Client: My target is a DUF1993 domain-containing protein from Penicillium: MPYTLYDGSIVQAKGAIASLIHLVELAEKQSNADAILTASLHPTMKPFTFQIFVVLWLTEMMLAKLTGREAASVENNITTYTEAKERLGALQKALSEADKDVVNSNGDKLGPVKMGPTDLGEHTAAYHCTSILLPNVYFHLTTAYGIMRKEGVPLEKVDYLTSFVKAPTA

The starting design is a 78-residue minibinder: MLSKRERLLEAFKKIRKKAKNPELIALADKYISILENSPDPEDDDKGVDAMYEIITAFPANLPDDDYNEAFWLVALNS

Backbone model:
Amino acid sequence: MPYTLYDGSIVQAKGAIASLIHLVELAEKQSNADAILTASLHPTMKPFTFQIFVVLWLTEMMLAKLTGREAASVENNITTYTEAKERLGALQKALSEADKDVVNSNGDKLGPVKMGPTDLGEHTAAYHCTSILLPNVYFHLTTAYGIMRKEGVPLEKVDYLTSFVKAPTA
Amino acid sequence: MLSKRERLLEAFKKIRKKAKNPELIALADKYISILENSPDPEDDDKGVDAMYEIITAFPANLPDDDYNEAFWLVALNS
């Protein structure tokens, strides 16, 4: 089977969401679990719960764009592990329901692309998702991992990578 | 490409133009003044913190496009 946009976008997002679910479950088990929720890598960086929120927001934006619908509102209001797991689980389910043929047919559609207030001009949905949204997902997922490492969680790279290796391809 | 300060200023000015809530107006006016006048790069970080407060405390006071731009600014500077 040829590698398609679906494989490079939705399948990657499935891996990222599953990876973050695993990390959240590990963080919840720690004796310092409550402290991890509000921890950050630096005083000017945002807390662990914000990293989870941004992963949810960026992934919803990618999913909505590739499946041809309006993005749902994603609120920055996660304060508990239960809320985090519920939101991530719901998005994981939505990713599993994405139609591969719809995603692949939407990839070449042109539209305006912004990065915050910065107008990047007209680009394909494929470009928006693979060059901007997905790298940004990896950034915030990795930041969440880094916060947990800083807080003493005994993480290894396999805790991050295994979910990507196992991500369902259809 | 606009600098971090220029992007923050543009966002605060868009918010200020549309704001009705007095607390939101005051917050936007404060950071427009700071970012236009301060040479201190740490004030850019305080501007990001103020934008974070806006998206968490005043989400209903922003049009969806302005809300998304504010979220991008916070995420890009996290």

What is the site like?

Consultant: The target's helices offer a hydrophobic patch around F50, F53, V54 and W57, bordered by loops carrying K46, N76 and P117. Every structure and binding effect here is a computational judgment of a modelled interface, with nothing measured.

Client: Take the best design so far as the template for each step. Is the D45N/S78W variant worse at binding than the start?

Consultant: Yes, it is predicted to be worse. Neither design has a reliable placement on the target, so contacts cannot explain why. The start remains the template.

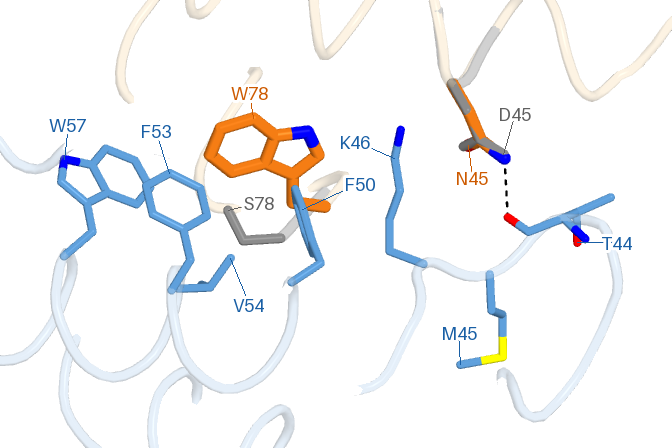
D45N/S78W near target K46, F50 and W57, with the old binder laid onto the new pose, old side chains gray, new ones orange and target residues blue. In every panel, a dashed line is a polar contact in that particular model; the text follows the consensus of the predictions, so the two can differ.

Client: What binding outcome do you expect for A11T/D64K?

Consultant: Likely improved, and it becomes the template. The binder now has a defined pose, where K64 on helix 4 forms a salt bridge with target E70 and hydrogen-bonds to the backbone of target A71. T11 on helix 1 grazes target P117. Either mutation could be responsible.

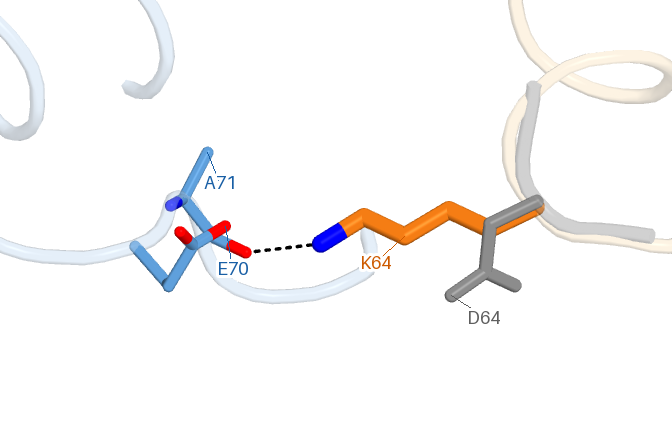
D64K beside target E70 and A71.

Client: Is the Y67I/A75Y variant a poorer binder than the template?

Consultant: Yes, far poorer in the prediction, with no dependable pose. In the template's helix 4, Y67 brushes target F53 and the N76 loop, while A75 sits against target V54. Tyrosine may not fit in alanine's space, though the effects are not separated.

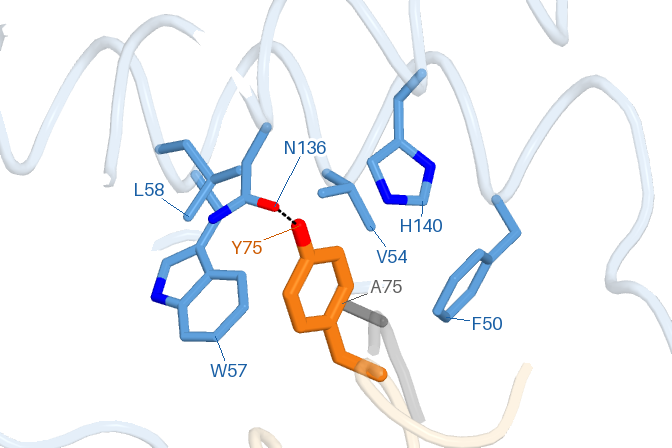
A75Y among target F50, V54 and W57.

Client: Would Y52L/L76V disrupt binding?

Consultant: Yes, predicted binding suffers. On helix 3, L52 keeps the tyrosine's contacts with target K46 and F50, but shortening binder L76 gives up target M115. Binder F71 also loses target F50, and binder V74 loses target K46, suggesting a looser helix 4.

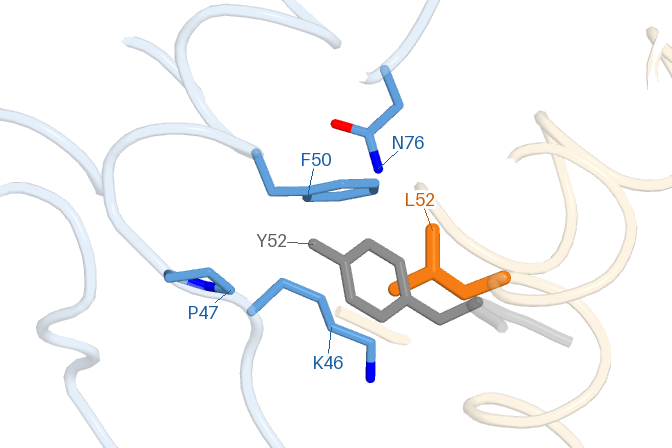
Y52L beside target K46 and F50.

Client: Were the binder to carry E10I, how would it fare?

Consultant: Likely better, and the mutation is kept. On helix 1, glutamate hardly reaches target P117, whereas isoleucine rests against it. A nonpolar side chain probably suits the proline ring better than a charge does.

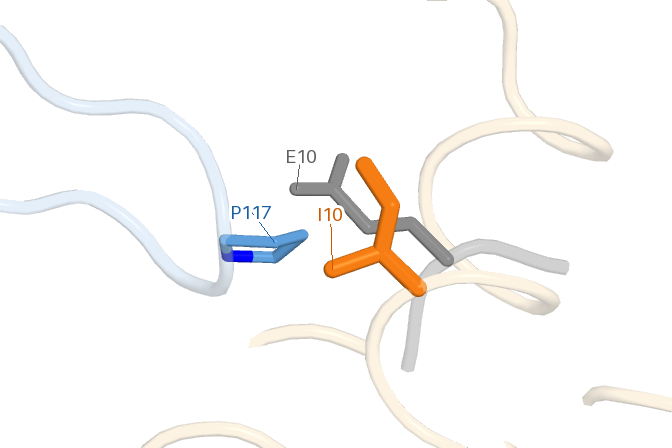
E10I beside target P117.

Client: Is R7Q/F71V worse at binding than that template?

Consultant: No, it is predicted to be far better, and both mutations carry forward. Binder Q7 lies against target P117, as the arginine does. On helix 4, F71 contacts target F50, F53, V54 and W57, while V71 keeps only F53 and W57. Binder L2 gains target P117 as binder L73 loses it, and binder P59 reaches target E75. The smaller valine may let the binder settle better, but its share is not isolated.

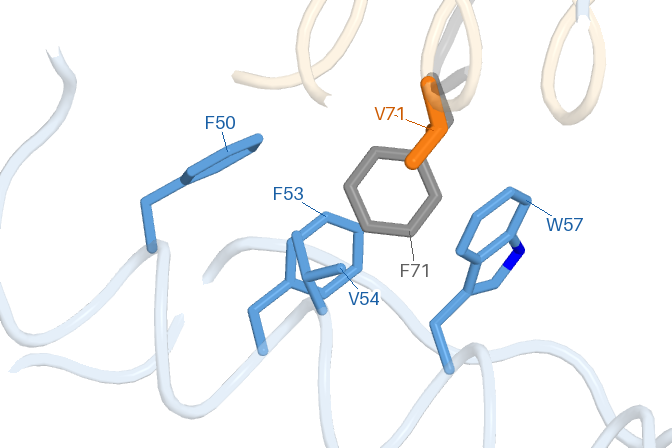
F71V against target F50, F53, V54 and W57.

Client: Give me the expected outcome of N68I.

Consultant: Binding is likely impaired. N68 on helix 4 both lies against target W57 and hydrogen-bonds to it. Isoleucine cannot make that bond and only skims the ring, which probably explains the drop. Binder P59 and W72 also lose target E75 and N136, respectively.

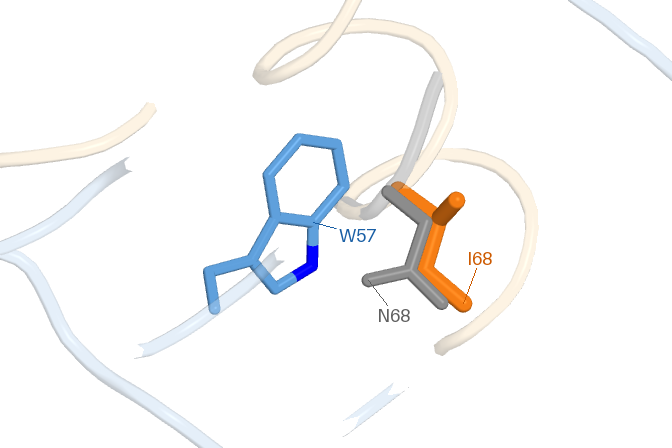
N68I beside target W57.

Client: Is V71M a poorer binder than the template?

Consultant: Yes, poorer as modelled. Methionine still contacts target F53 and W57, but hydrogen bonds vanish from binder Y67 to the target's V74 backbone and from binder N68 to target W57. Binder P59 also leaves target E75. The longer side chain may displace its neighbours.

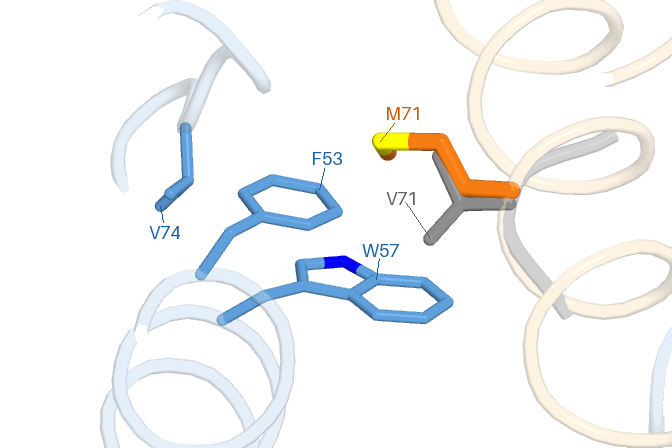
V71M near target F53, W57 and V74.

Client: Would Y52S/V71W disrupt binding?

Consultant: Yes, the predicted loss is large. Serine gives up target F50 and only grazes K46. Tryptophan adds target F50 and N76 to valine's contacts, and binder L2 gains target T118, yet binder D45, T56 and P59 all lose their partners. Bulk at 71 and a missing ring at 52 may together unseat helix 3.

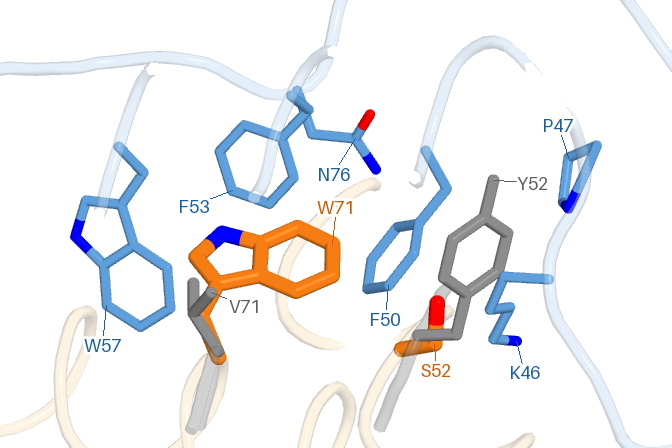
Y52S/V71W near target K46, F50, F53 and W57.

Client: How would the binder fare with M1F/Y52D?

Consultant: Likely worse. Binder position 1 has no stable contact either way. Binder D52 gains a salt bridge to target K46 and a hydrogen bond to target N76, but loses target F50, while binder D45 leaves target T44. The polar gains may not repay the lost aromatic packing.

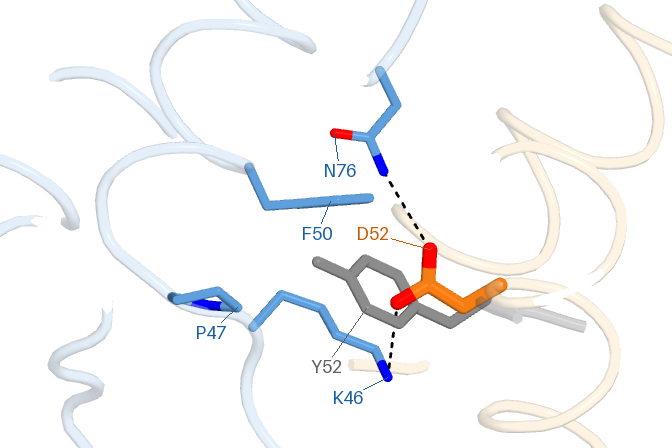
Y52D near target K46, F50 and N76.

Client: Is Y52I/Y67D worse at binding than the template?

Consultant: Yes, it is expected to be far worse. Isoleucine keeps target K46 but not F50, and aspartate loses the hydrogen bond to the target's V74 backbone. Among other shifts, binder N68 stops packing against target W57, and binder W72 trades target N136 for M61. Both replacements may lack tyrosine's reach.

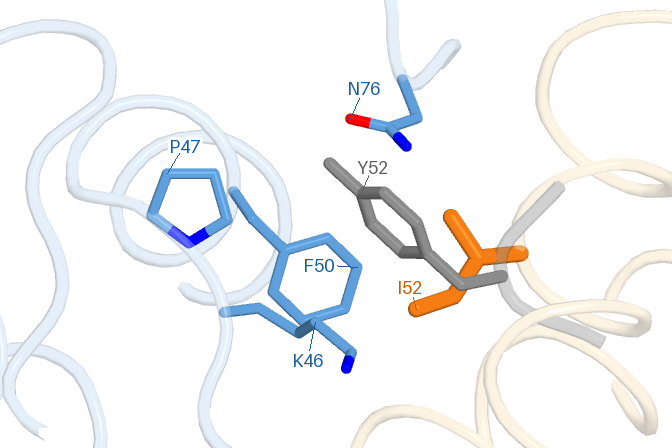
Y52I near target K46 and F50.

Client: What should I expect from L2D/V74W?

Consultant: Binding is likely much impaired. At binder position 2, aspartate abandons target P117 and just brushes T118. On helix 4, tryptophan retains valine's contacts with target K46 and F50. Contacts appear elsewhere, but binder T56, P59 and W72 lose target N76, E75 and N136, respectively, perhaps because the large ring shifts the binder.

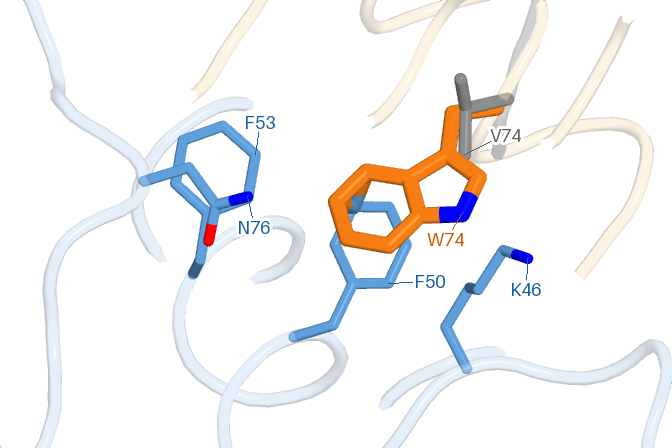
V74W beside target K46 and F50.

Client: Does D49E/I55S make a poorer binder?

Consultant: Yes, by prediction. On helix 3, E49 preserves the salt bridge to target K46, while S55 swaps a faint touch on target F50 for a hydrogen bond to target N76. Binder Y67 and L73 gain contacts, but binder T56 loses its own bond to that asparagine, and binder L2 and D45 disengage. No single cause stands out.

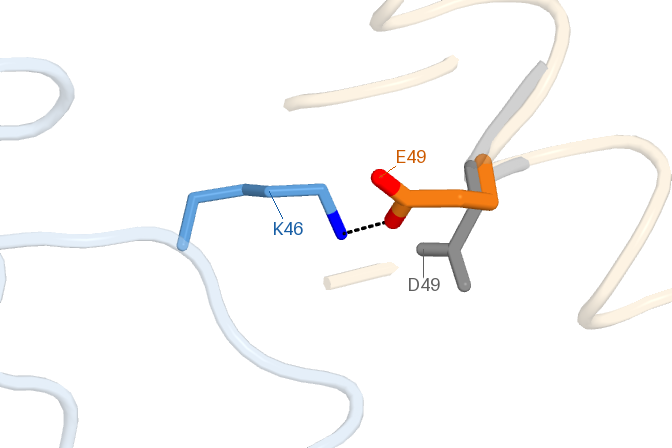
D49E beside target K46.

Client: Would N68D disrupt binding?

Consultant: No, predicted binding looks undisturbed, and the template stays. Aspartate keeps both the hydrogen bond and the packing with target W57, which suggests the position needs a small hydrogen-bond acceptor. Binder K64 loses its bond to target A71 at no evident cost.

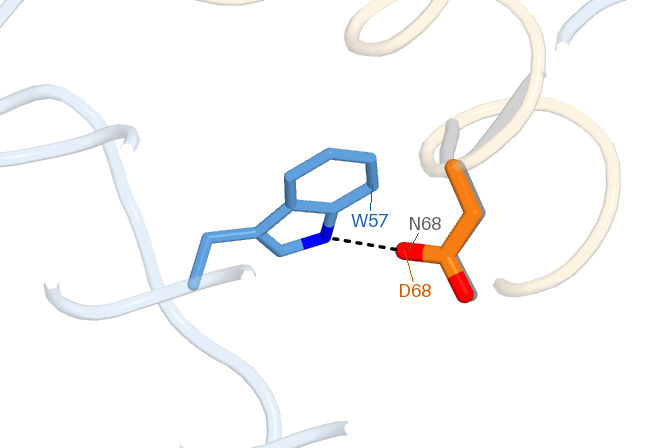
N68D beside target W57.

Client: Were the binder to carry M1Q/K64V, how would it do?

Consultant: Likely on par with the template, which is retained. Binder position 1 stays unengaged, and binder L73 replaces L2 against target P117. Valine drops lysine's hydrogen bond to target A71, so that bond seems dispensable here.

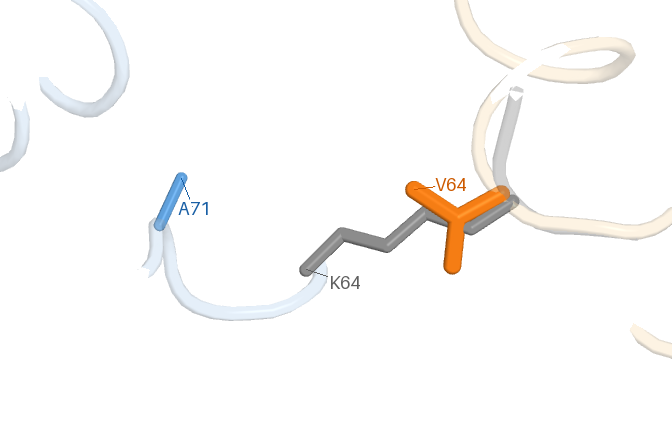
K64V near target A71.

Client: Is T11I/V74W worse at binding?

Consultant: Yes, far worse as computed. Isoleucine turns a light touch on target P117 into packing. Tryptophan keeps target F50 but leaves K46 for F53 and N76. Binder D45, T56 and P59 lose their contacts, and binder K14 nears the like-charged target K114. Both V74W variants fare badly, which casts suspicion on that mutation without isolating it.

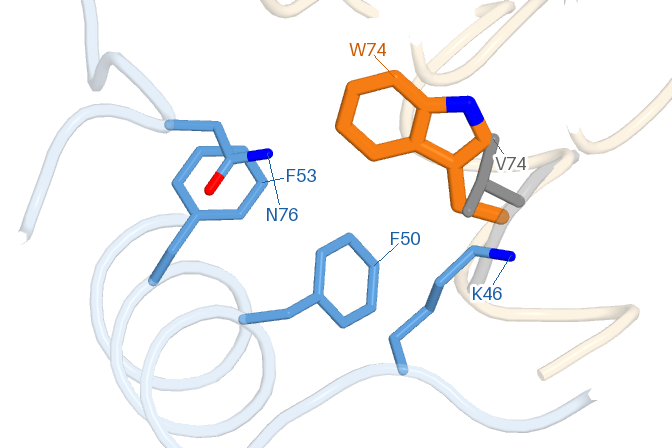
V74W among target K46, F50, F53 and N76.

Client: What is the expected outcome of I10L/Y67N?

Consultant: Binding is likely impaired. Leucine covers target P117 as isoleucine does, but asparagine loses tyrosine's hydrogen bond to the target's V74 backbone, and binder P59 leaves target E75. A weaker hold on that loop is a plausible cause.

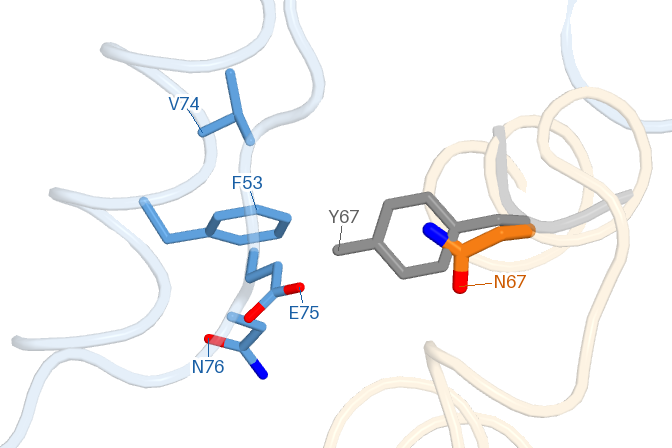
Y67N near target F53, V74, E75 and N76.

Client: Is T11V/N68D a poorer binder than the template?

Consultant: No, it is predicted to be equivalent, so the template stands. Valine sits more fully against target P117 than threonine, with no evident benefit. Aspartate again preserves the contacts with target W57, while binder K64 loses its bond to target A71.

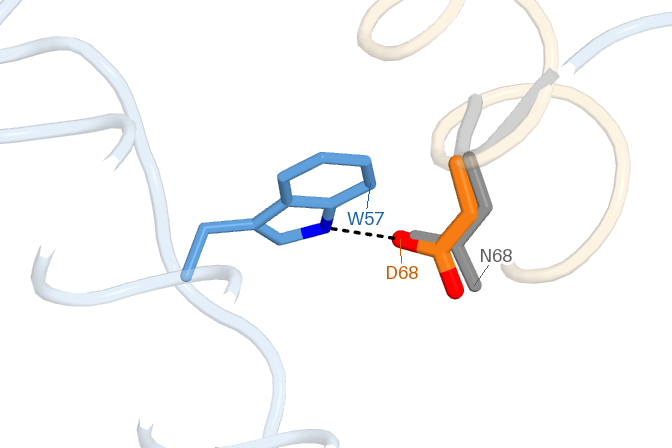
N68D next to target W57.

Client: Which design comes out best overall?

Consultant: The one carrying R7Q/E10I/A11T/D64K/F71V. It is predicted to bind far better than the start, with a confidently modelled interface: MLSKREQLLITFKKIRKKAKNPELIALADKYISILENSPDPEDDDKGVDAMYEIITAFPANLPKDDYNEAVWLVALNS

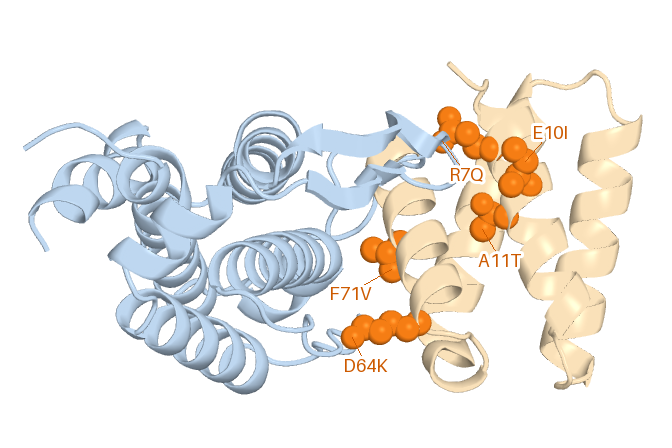
The final complex, with the target pale blue, the binder pale orange and the R7Q/E10I/A11T/D64K/F71V side chains as orange spheres.

Client: So what does this target want from a binder?

Consultant: The predictions favor a helix 4 with compact side chains, V71, V74 and A75, against the target's hydrophobic patch. Binder W72, never varied, reaches among target W57, L58, M115 and L133, and binder L76 also meets target M115. Binder position 68 does best with an acceptor for target W57, either asparagine or aspartate.

Around that core, they favor a nonpolar binder residue 10 against target P117, binder Y52 across target K46 and F50, and binder Y67 bonded to the target's V74 backbone. Binder D49, T56 and P59 hold target K46, N76 and E75, respectively, while binder positions 11 and 64 appear more tolerant.

They disfavor isoleucine at binder position 68 and larger side chains at 71. On the evidence of paired mutations only, they also disfavor big aromatics at 74 or 75 and the loss of tyrosine at 52 or 67, since an added local contact often comes with losses elsewhere on the interface.